A binder to this site on a bacterial methylated-DNA--protein-cysteine methyltransferase faced a problem of mixed chemistry. Acidic side chains, which are costly to bury without polar partners, lay in the same loops as aromatic and aliphatic ones, with short stretches of helix alongside. The binder was a nanobody, and none of its structures or binding outcomes was measured: all were computed predictions.

Target sequence: MRIQTNYYQDTFESPFGKFSIRSSEHAIEEIKFTDFQQKRTHPLIDQCKKQLEEYFNSQRFEFDLPINMNGTPFQKNVWKALCSIPFGHTVSYQSIAIQLNNHTAARAVGAANGQNPIAIIVPCHRVIGKNGSLTGYAGGIQLKQQLLNLEQSMISL

Starting nanobody: QVQLVESGGGLVQPGGSLRLSCVASGFTVSDYNMNWFRQAPGKEREFVAGVHANGGPTYYADSVKGRFTVSRDDAKNTVYLQMNSLKPEDTGVYYCKRHDLFEPDSLWGQGTQVTVSS

Structure prediction before any mutation:
Amino acid sequence: MRIQTNYYQDTFESPFGKFSIRSSEHAIEEIKFTDFQQKRTHPLIDQCKKQLEEYFNSQRFEFDLPINMNGTPFQKNVWKALCSIPFGHTVSYQSIAIQLNNHTAARAVGAANGQNPIAIIVPCHRVIGKNGSLTGYAGGIQLKQQLLNLEQSMISL
Amino acid sequence: QVQLVESGGGLVQPGGSLRLSCVASGFTVSDYNMNWFRQAPGKEREFVAGVHANGGPTYYADSVKGRFTVSRDDAKNTVYLQMNSLKPEDTGVYYCKRHDLFEPDSLWGQGTQVTVSS
Repeated sequence: MRIQTNYYQDTFESPFGKFSIRSSEHAIEEIKFTDFQQKRTHPLIDQCKKQLEEYFNSQRFEFDLPINMNGTPFQKNVWKALCSIPFGHTVSYQSIAIQLNNHTAARAVGAANGQNPIAIIVPCHRVIGKNGSLTGYAGGIQLKQQLLNLEQSMISL
Repeated sequence: QVQLVESGGGLVQPGGSLRLSCVASGFTVSDYNMNWFRQAPGKEREFVAGVHANGGPTYYADSVKGRFTVSRDDAKNTVYLQMNSLKPEDTGVYYCKRHDLFEPDSLWGQGTQVTVSS
């Protein structure tokens, strides 16, 4: 028998498309690239939407929200390492593997990066192939490029 | 074991300048986004300025843009806040904070008092 937990969800509209946001009563748990879901609002989701709005308007460069991410210890280590990639910068999958003291793990890093439950806030879009290729993104390569372009335009100014 | 210690606050006249320092121990400051906040009496702490990890950009609250500059010296494991053209509304306790999205109890310094009196 599956125990149903309370959760809240809403959709955020960005210049690049819609995102669904899901939270518990205590933390943001998921941001995905979906079009529709039933709304169940919560102050945390409203706060998350405000911070996302600021990000897309080039007024926010880091997020300050409670988050909760379920995953293996390796996945969590990858997701934590993503958060040290500066706004407007990119790194390779190999660079993350080296940071985690596991220089042979680039493919496993890529898999964990793709399983990031909280898009944008945990910046998996900032990891690219060593040759500069975008390789993949859950919301599509076009969206990944749009996010990188947005961030890089702020640093160039 | 890890800590942040701010210094450099004081009493200054409007239009004056101060430089605050935040010395980190127990961790490498360049690995983290580092922020300055301030708190006036009876008010909530408010963001002032920040610098991203690993050579990332700086950013500022609108109220201090053009007057304040945040920087870090990795050799000294120290973050600075240069405050120019100070105004009475800049008065408050200034705190250094290490940003860590994955640890809900963020690391804060003890604060340093800045008083701008006309």

Numbering ran sequentially along each chain, without an antibody scheme. In the starting model, CDR1 residues N33 and N35 hydrogen-bonded to target E62. CDR2 lay against target F61, P86 and F87, while CDR3 reached from target E62 and D64 to a largely nonpolar patch around I67 and C83. Each design was made from the parent, meaning the best design up to that point.

## Design 1: N54T

N54T in CDR2 greatly reduced predicted binding. The asparagine had hydrogen-bonded to the backbone of target S84 and rested against P86; with threonine, the complex could not be modelled reliably. The shorter, branched side chain may have been unable to reach that backbone in this parent's arrangement.

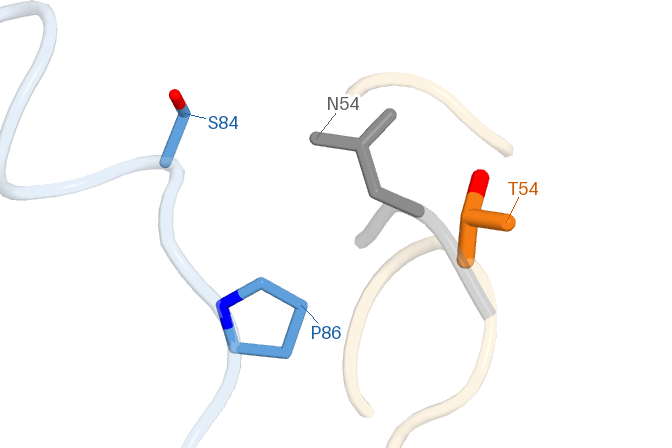
N54T beside target S84 and P86, with the old side chain gray, the new one orange and target residues blue. Dashes in these pictures mark polar contacts in a single prediction; the text goes by what most predictions agree on, which may be fewer bonds.

## Design 2: G55N

With G55N, also in CDR2, predicted affinity was much lower. Glycine had only grazed target H89, and the variant had no dependable placement. So slight a contact did not explain the loss, though glycine may have allowed a loop shape that other residues adopt less easily.

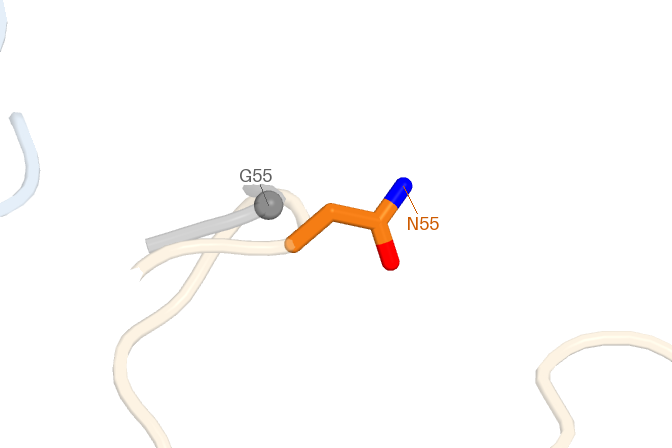
G55N laid onto the parent's pose, with no target residue near enough to draw.

## Design 3: Y59F

Y59F in CDR2 greatly improved predicted binding and became the parent. Tyrosine had lain against target F61 and E62, hydrogen-bonding to the latter. Phenylalanine kept F61 and gained target F87 and I155, suggesting that removal of the hydroxyl let the ring settle among nonpolar neighbours. This apparently outweighed two further losses: binder H52's bond to the target F61 backbone and binder P57's contact with target F87.

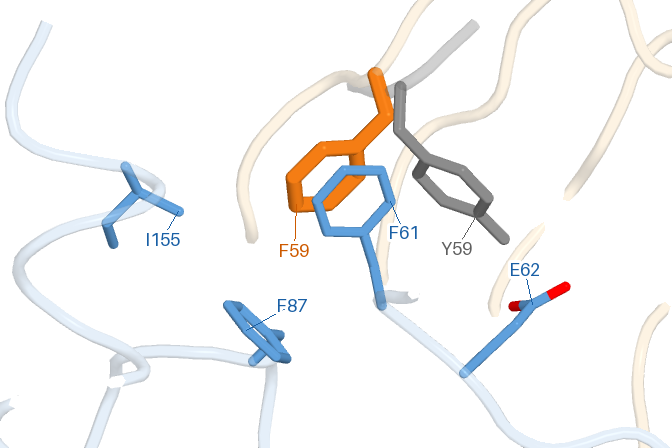
Y59F among target F61, E62, F87 and I155.

## Design 4: D31R+N54S+F59L+F102G

D31R+N54S+F59L+F102G sharply lowered predicted affinity, and no reliable complex emerged. Binder D31 and N54 had both hydrogen-bonded with target S84, F59 had met the F61 cluster, and F102 had covered target I67, M69, W79, K80 and C83. Removing two aromatic rings plausibly cost much buried surface, but no single substitution could be blamed.

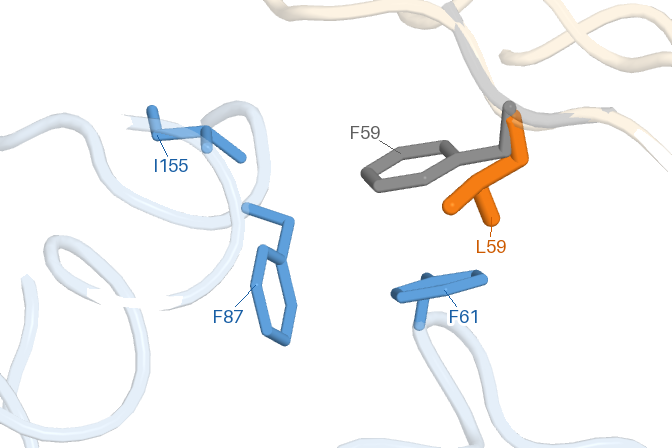
F59L laid onto the parent's pose, with target F61, F87 and I155.

## Design 5: L101W

Predicted binding was greatly reduced by L101W in CDR3. Leucine had nestled against target I67 and I121, whereas the tryptophan variant could not be placed with confidence. Both side chains are hydrophobic, so the size or rigid shape of the indole was the likelier difficulty.

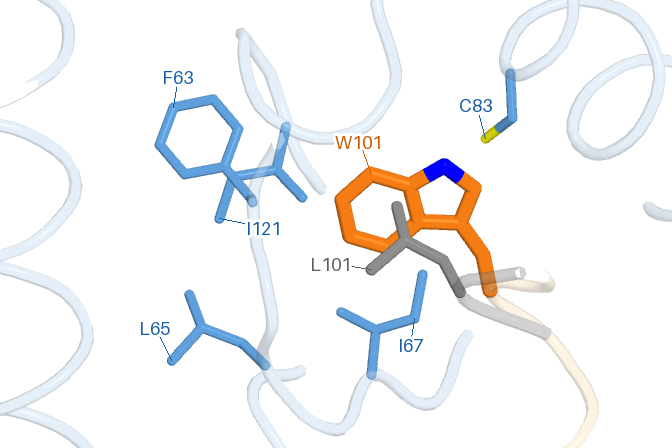
L101W with target F63, L65, I67, C83 and I121.

## Design 6: N33K

N33K in CDR1 gave much lower predicted affinity. Asparagine had hydrogen-bonded to target E62, and lysine might have been expected to form a salt bridge there, yet no convincing complex resulted. Opposite charges help only when the geometry permits, and lysine may have been too long for this spot.

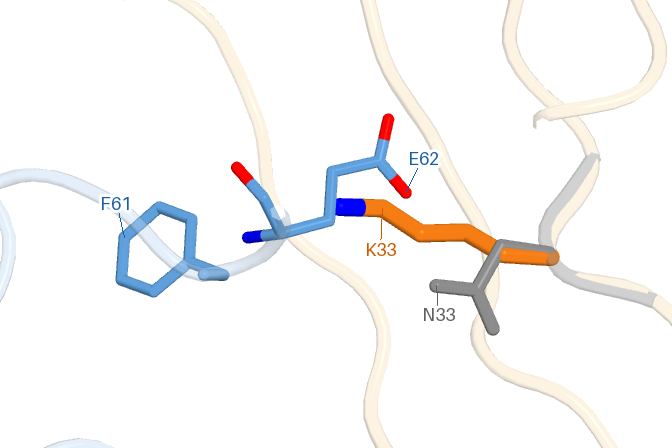
N33K laid onto the parent's pose, near target F61 and E62.

## Design 7: H52W

H52W in CDR2 reduced predicted binding. Histidine had sat against target F61 and F87. The variant docked differently, with tryptophan hydrogen-bonding to the backbone of target S84 and touching S84, I85, V91, I96 and Q99. The larger ring probably did not fit the original arrangement, and its new contacts apparently did not compensate.

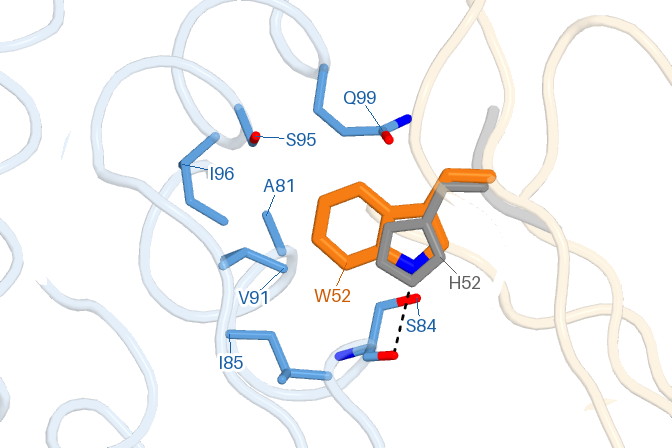
H52W with the parent laid onto the new pose, near target S84, I85, V91, I96 and Q99.

## Design 8: G55F

Predicted affinity was lower with G55F. Like glycine, phenylalanine merely brushed target H89, so the contacts offered no explanation. That both a polar and an aromatic replacement fared worse suggested a role for glycine in shaping CDR2.

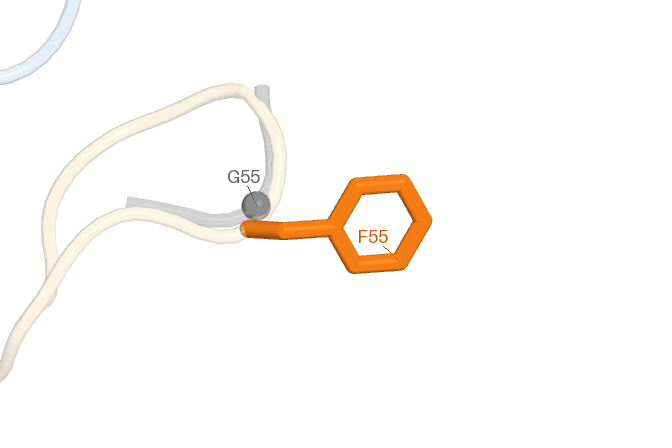
G55F, with no target residue close enough to show.

## Design 9: P57I+F59R+D100Y+L101T

P57I+F59R+D100Y+L101T greatly reduced predicted binding and left the docking uncertain. Binder D100 had made no steady contact, but P57 had touched target I155, F59 had met target F61, F87 and I155, and L101 target I67 and I121. Charged arginine and small, polar threonine seemed poor partners for those nonpolar surfaces, although their effects were not isolated.

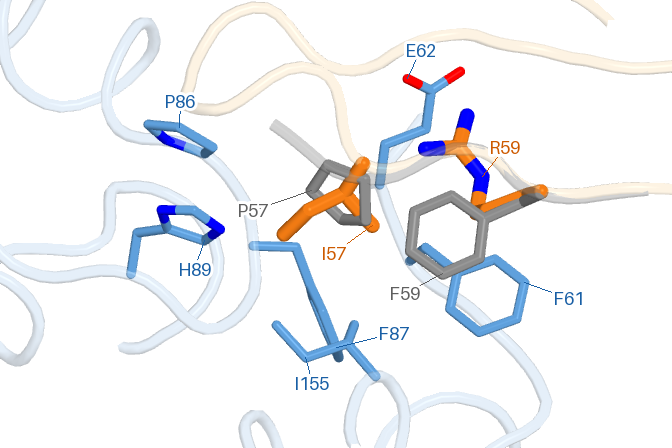
F59R and P57I laid onto the parent's pose, near target F61, E62, P86, F87, H89 and I155.

## Design 10: K97R

K97R, at the base of CDR3, improved predicted binding and was carried forward with Y59F. Lysine had formed a salt bridge with target D64; arginine bridged both E62 and D64, presumably because its broad guanidinium group could span two carboxylates.

The effects spread across the interface. Binder H52 regained its bond to the target F61 backbone and met P86, and binder P57 again touched target F87. Meanwhile, binder F59 lost target F87 and I155, and binder H99 lost target D64.

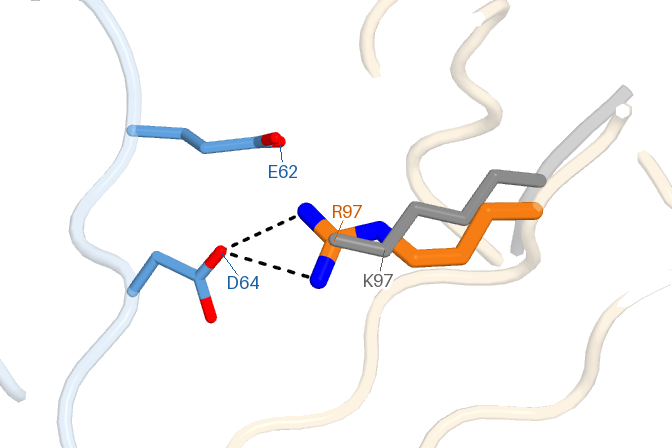
K97R beside target E62 and D64.

## Design 11: A53K+N54T+F59Y+F102L

With A53K+N54T+F59Y+F102L, predicted affinity was higher, and all four substitutions passed into the new parent. The nanobody shifted on the target. Binder K53 lay against target S84 and hydrogen-bonded to it, where alanine had scarcely reached, while binder T54 gave up asparagine's bond to the S84 backbone. The restored Y59 contacted target F61, F87 and I155 and bonded to the F87 backbone. Binder L102 kept only target K80 and C83 of phenylalanine's partners.

Elsewhere, framework F47 met target F61, binder P57 gained target P86, and binder H52 left target F61 and F87 for a bond to the S84 backbone. No substitution could be credited alone. Still, threonine at 54 and tyrosine at 59 had each been the poorer option earlier, so their value probably depended on their neighbours and the pose.

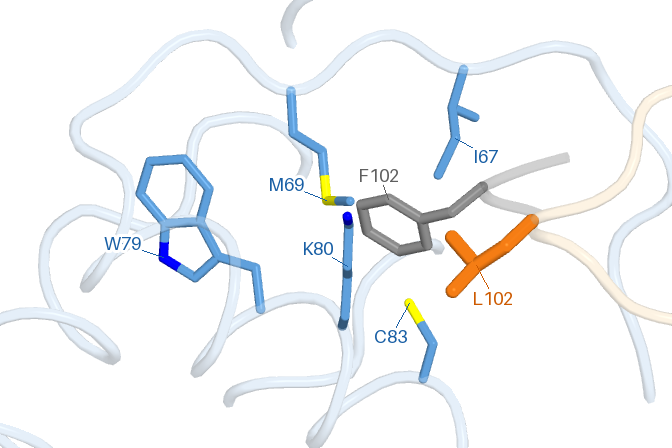
F102L with target I67, M69, W79, K80 and C83.

## Design 12: Y59P

Y59P sharply reduced predicted binding. Proline kept target F61 but lost I155 and F87, including the backbone hydrogen bond. Other contacts went too, among them binder N35's bond to target E62, suggesting that the aromatic ring had helped seat the whole nanobody.

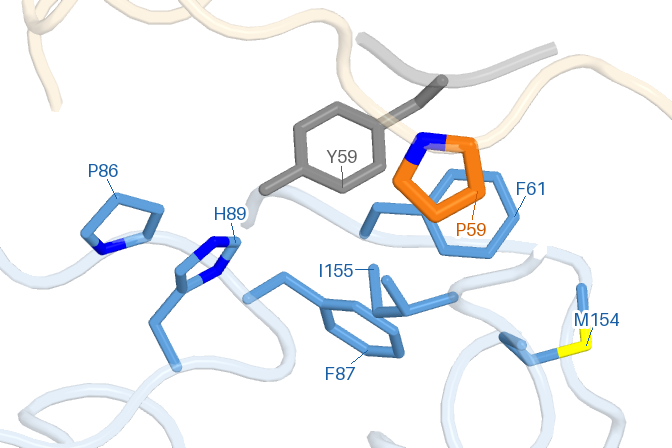
Y59P near target F61, P86, F87, H89, M154 and I155.

## Design 13: N33F+N35D+T54S+H99N

Much lower predicted affinity followed N33F+N35D+T54S+H99N, with no trustworthy model of the complex. Binder T54 had hardly touched the target, but N33 and N35 had hydrogen-bonded to target E62, and binder H99 had lain over target E62 and D64 while bonding to the F63 backbone. Removing hydrogen-bond donors and adding negative charge probably ill suited this acidic stretch, though the individual effects remained unknown.

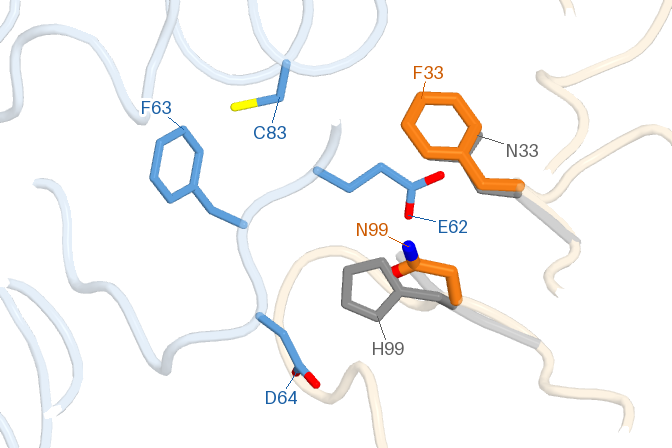
H99N and N33F laid onto the parent's pose, with target E62, F63, D64 and C83.

## Design 14: H52W+Y59L+H99A+L102I

H52W+Y59L+H99A+L102I greatly reduced predicted binding, and the nanobody found no well-defined position. Binder H52, Y59 and H99 had bonded to the target backbone at S84, F87 and F63, respectively, while binder L102 had leaned on target K80 and C83. Leucine and alanine side chains cannot hydrogen-bond, and tryptophan at 52 had already fared worse alone, so several causes were plausible.

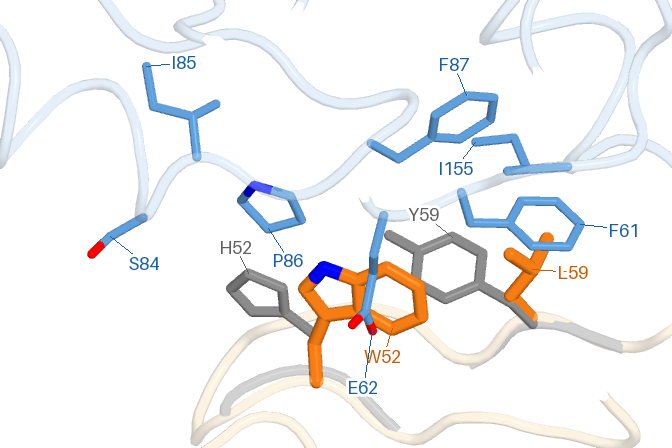
H52W and Y59L laid onto the parent's pose, near target F61, S84, P86, F87 and I155.

## Design 15: N33D

N33D lowered predicted affinity. Aspartate still touched target E62, but asparagine's hydrogen bond gave way to two negative charges in close proximity. Because these side chains are nearly the same shape, the comparison pointed to repulsion and the missing donor.

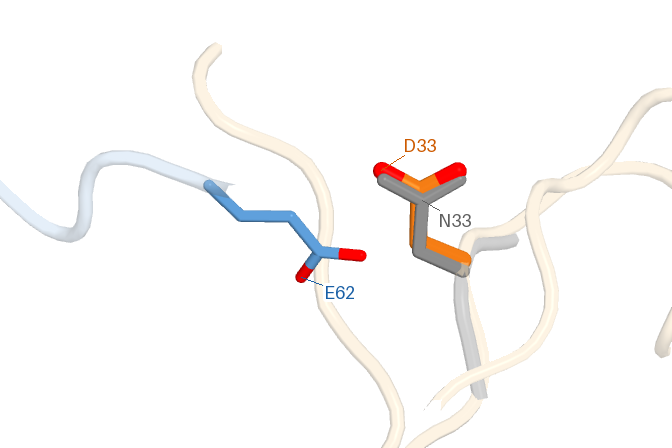
N33D beside target E62.

## Design 16: N35K+P57Y+Y59Q+L101P

For N35K+P57Y+Y59Q+L101P, predicted binding was greatly reduced and no credible docking was found. Binder N35 had bonded to target E62, and binder P57 had touched target P86 and H89. The design also removed Y59's ring from target F61, F87 and I155, and L101's side chain from target F63, I67, C83 and I121. With all three CDRs altered, the cause could not be localized.

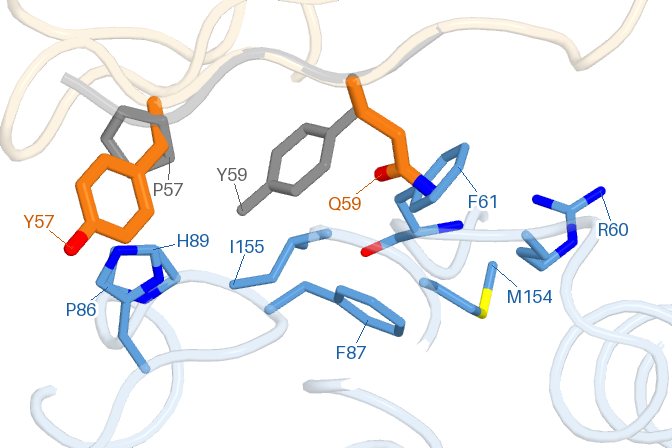
Y59Q and P57Y laid onto the parent's pose, near target F61, P86, F87, H89 and I155.

## Design 17: Y59V

Y59V left predicted affinity much lower. Of tyrosine's partners, valine reached only target F61, and binder H52 and K53 lost their hydrogen bonds with target S84. The resemblance to proline suggested that short side chains could not span the distance to target F87 and I155.

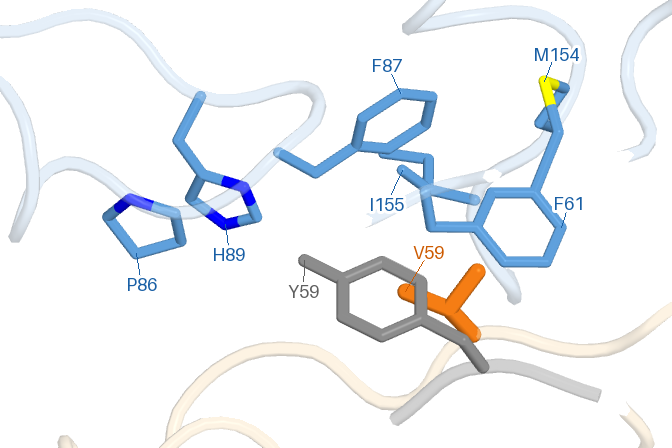
Y59V near target F61, P86, F87, H89, M154 and I155.

## Design 18: L101F

L101F strongly reduced predicted binding. Phenylalanine touched the same target residues as leucine: F63, I67, C83 and I121. Elsewhere, however, binder N35 lost its bond to target E62, and binder K53 and L102 no longer rested against target S84 and C83, respectively. As with tryptophan, the ring may have been too bulky, here nudging other contacts apart.

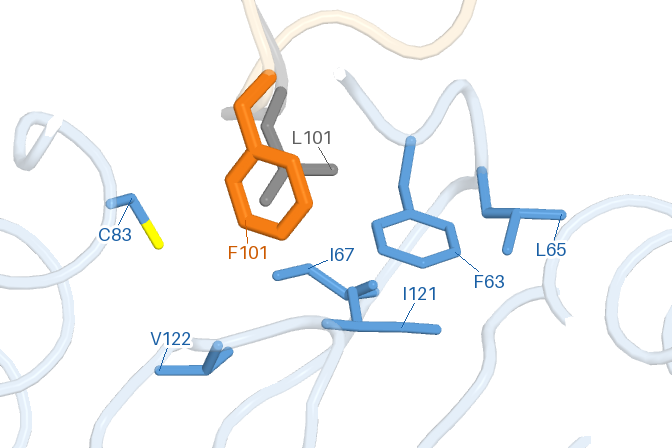
L101F with target F63, L65, I67, C83, I121 and V122.

## What the predictions favored

Design 11 was the best overall, with a confidently modelled interface and much higher predicted affinity than the start. It differed from the starting nanobody by A53K+N54T+K97R+F102L, position 59 having returned to tyrosine.

Final nanobody: QVQLVESGGGLVQPGGSLRLSCVASGFTVSDYNMNWFRQAPGKEREFVAGVHKTGGPTYYADSVKGRFTVSRDDAKNTVYLQMNSLKPEDTGVYYCRRHDLLEPDSLWGQGTQVTVSS

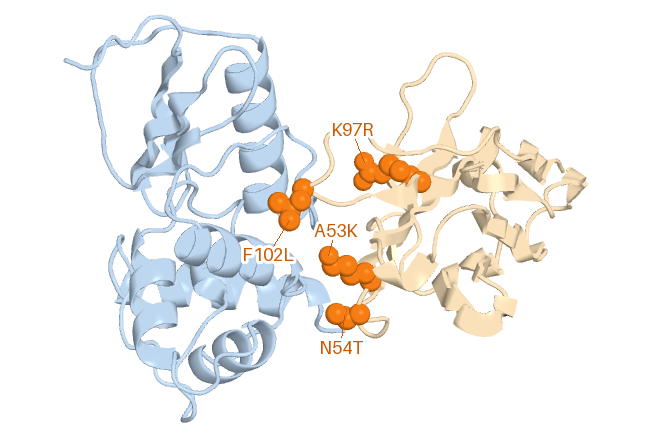
The whole final complex, with the target pale blue, the binder pale orange and side chains that differ from the start as orange spheres.

Against target E62 and D64, the predictions favored compact, neutral hydrogen-bond donors at binder positions 33 and 35, histidine at 99, and arginine over lysine at 97, although the final model kept only arginine's bridge to D64. The evidence for N35 and H99 was weaker, since they were changed only in combinations.

On the nonpolar surfaces, they favored an aromatic ring at binder position 59, facing target F61, F87 and I155, with the choice of phenylalanine or tyrosine apparently depending on context. At binder position 101, leucine suited the hollow among target F63, I67, C83 and I121. Binder H52 and K53 bonded with target S84, and binder L102 covered target K80 and C83, but K53, T54 and L102 were supported only as part of a group.

The predictions argued against lysine or aspartate at binder position 33, tryptophan at 52, replacing G55, short side chains at 59 and aromatic rings at 101. At this site, complementary charge or added hydrophobic surface appeared to help only when the side chain also fitted the available space.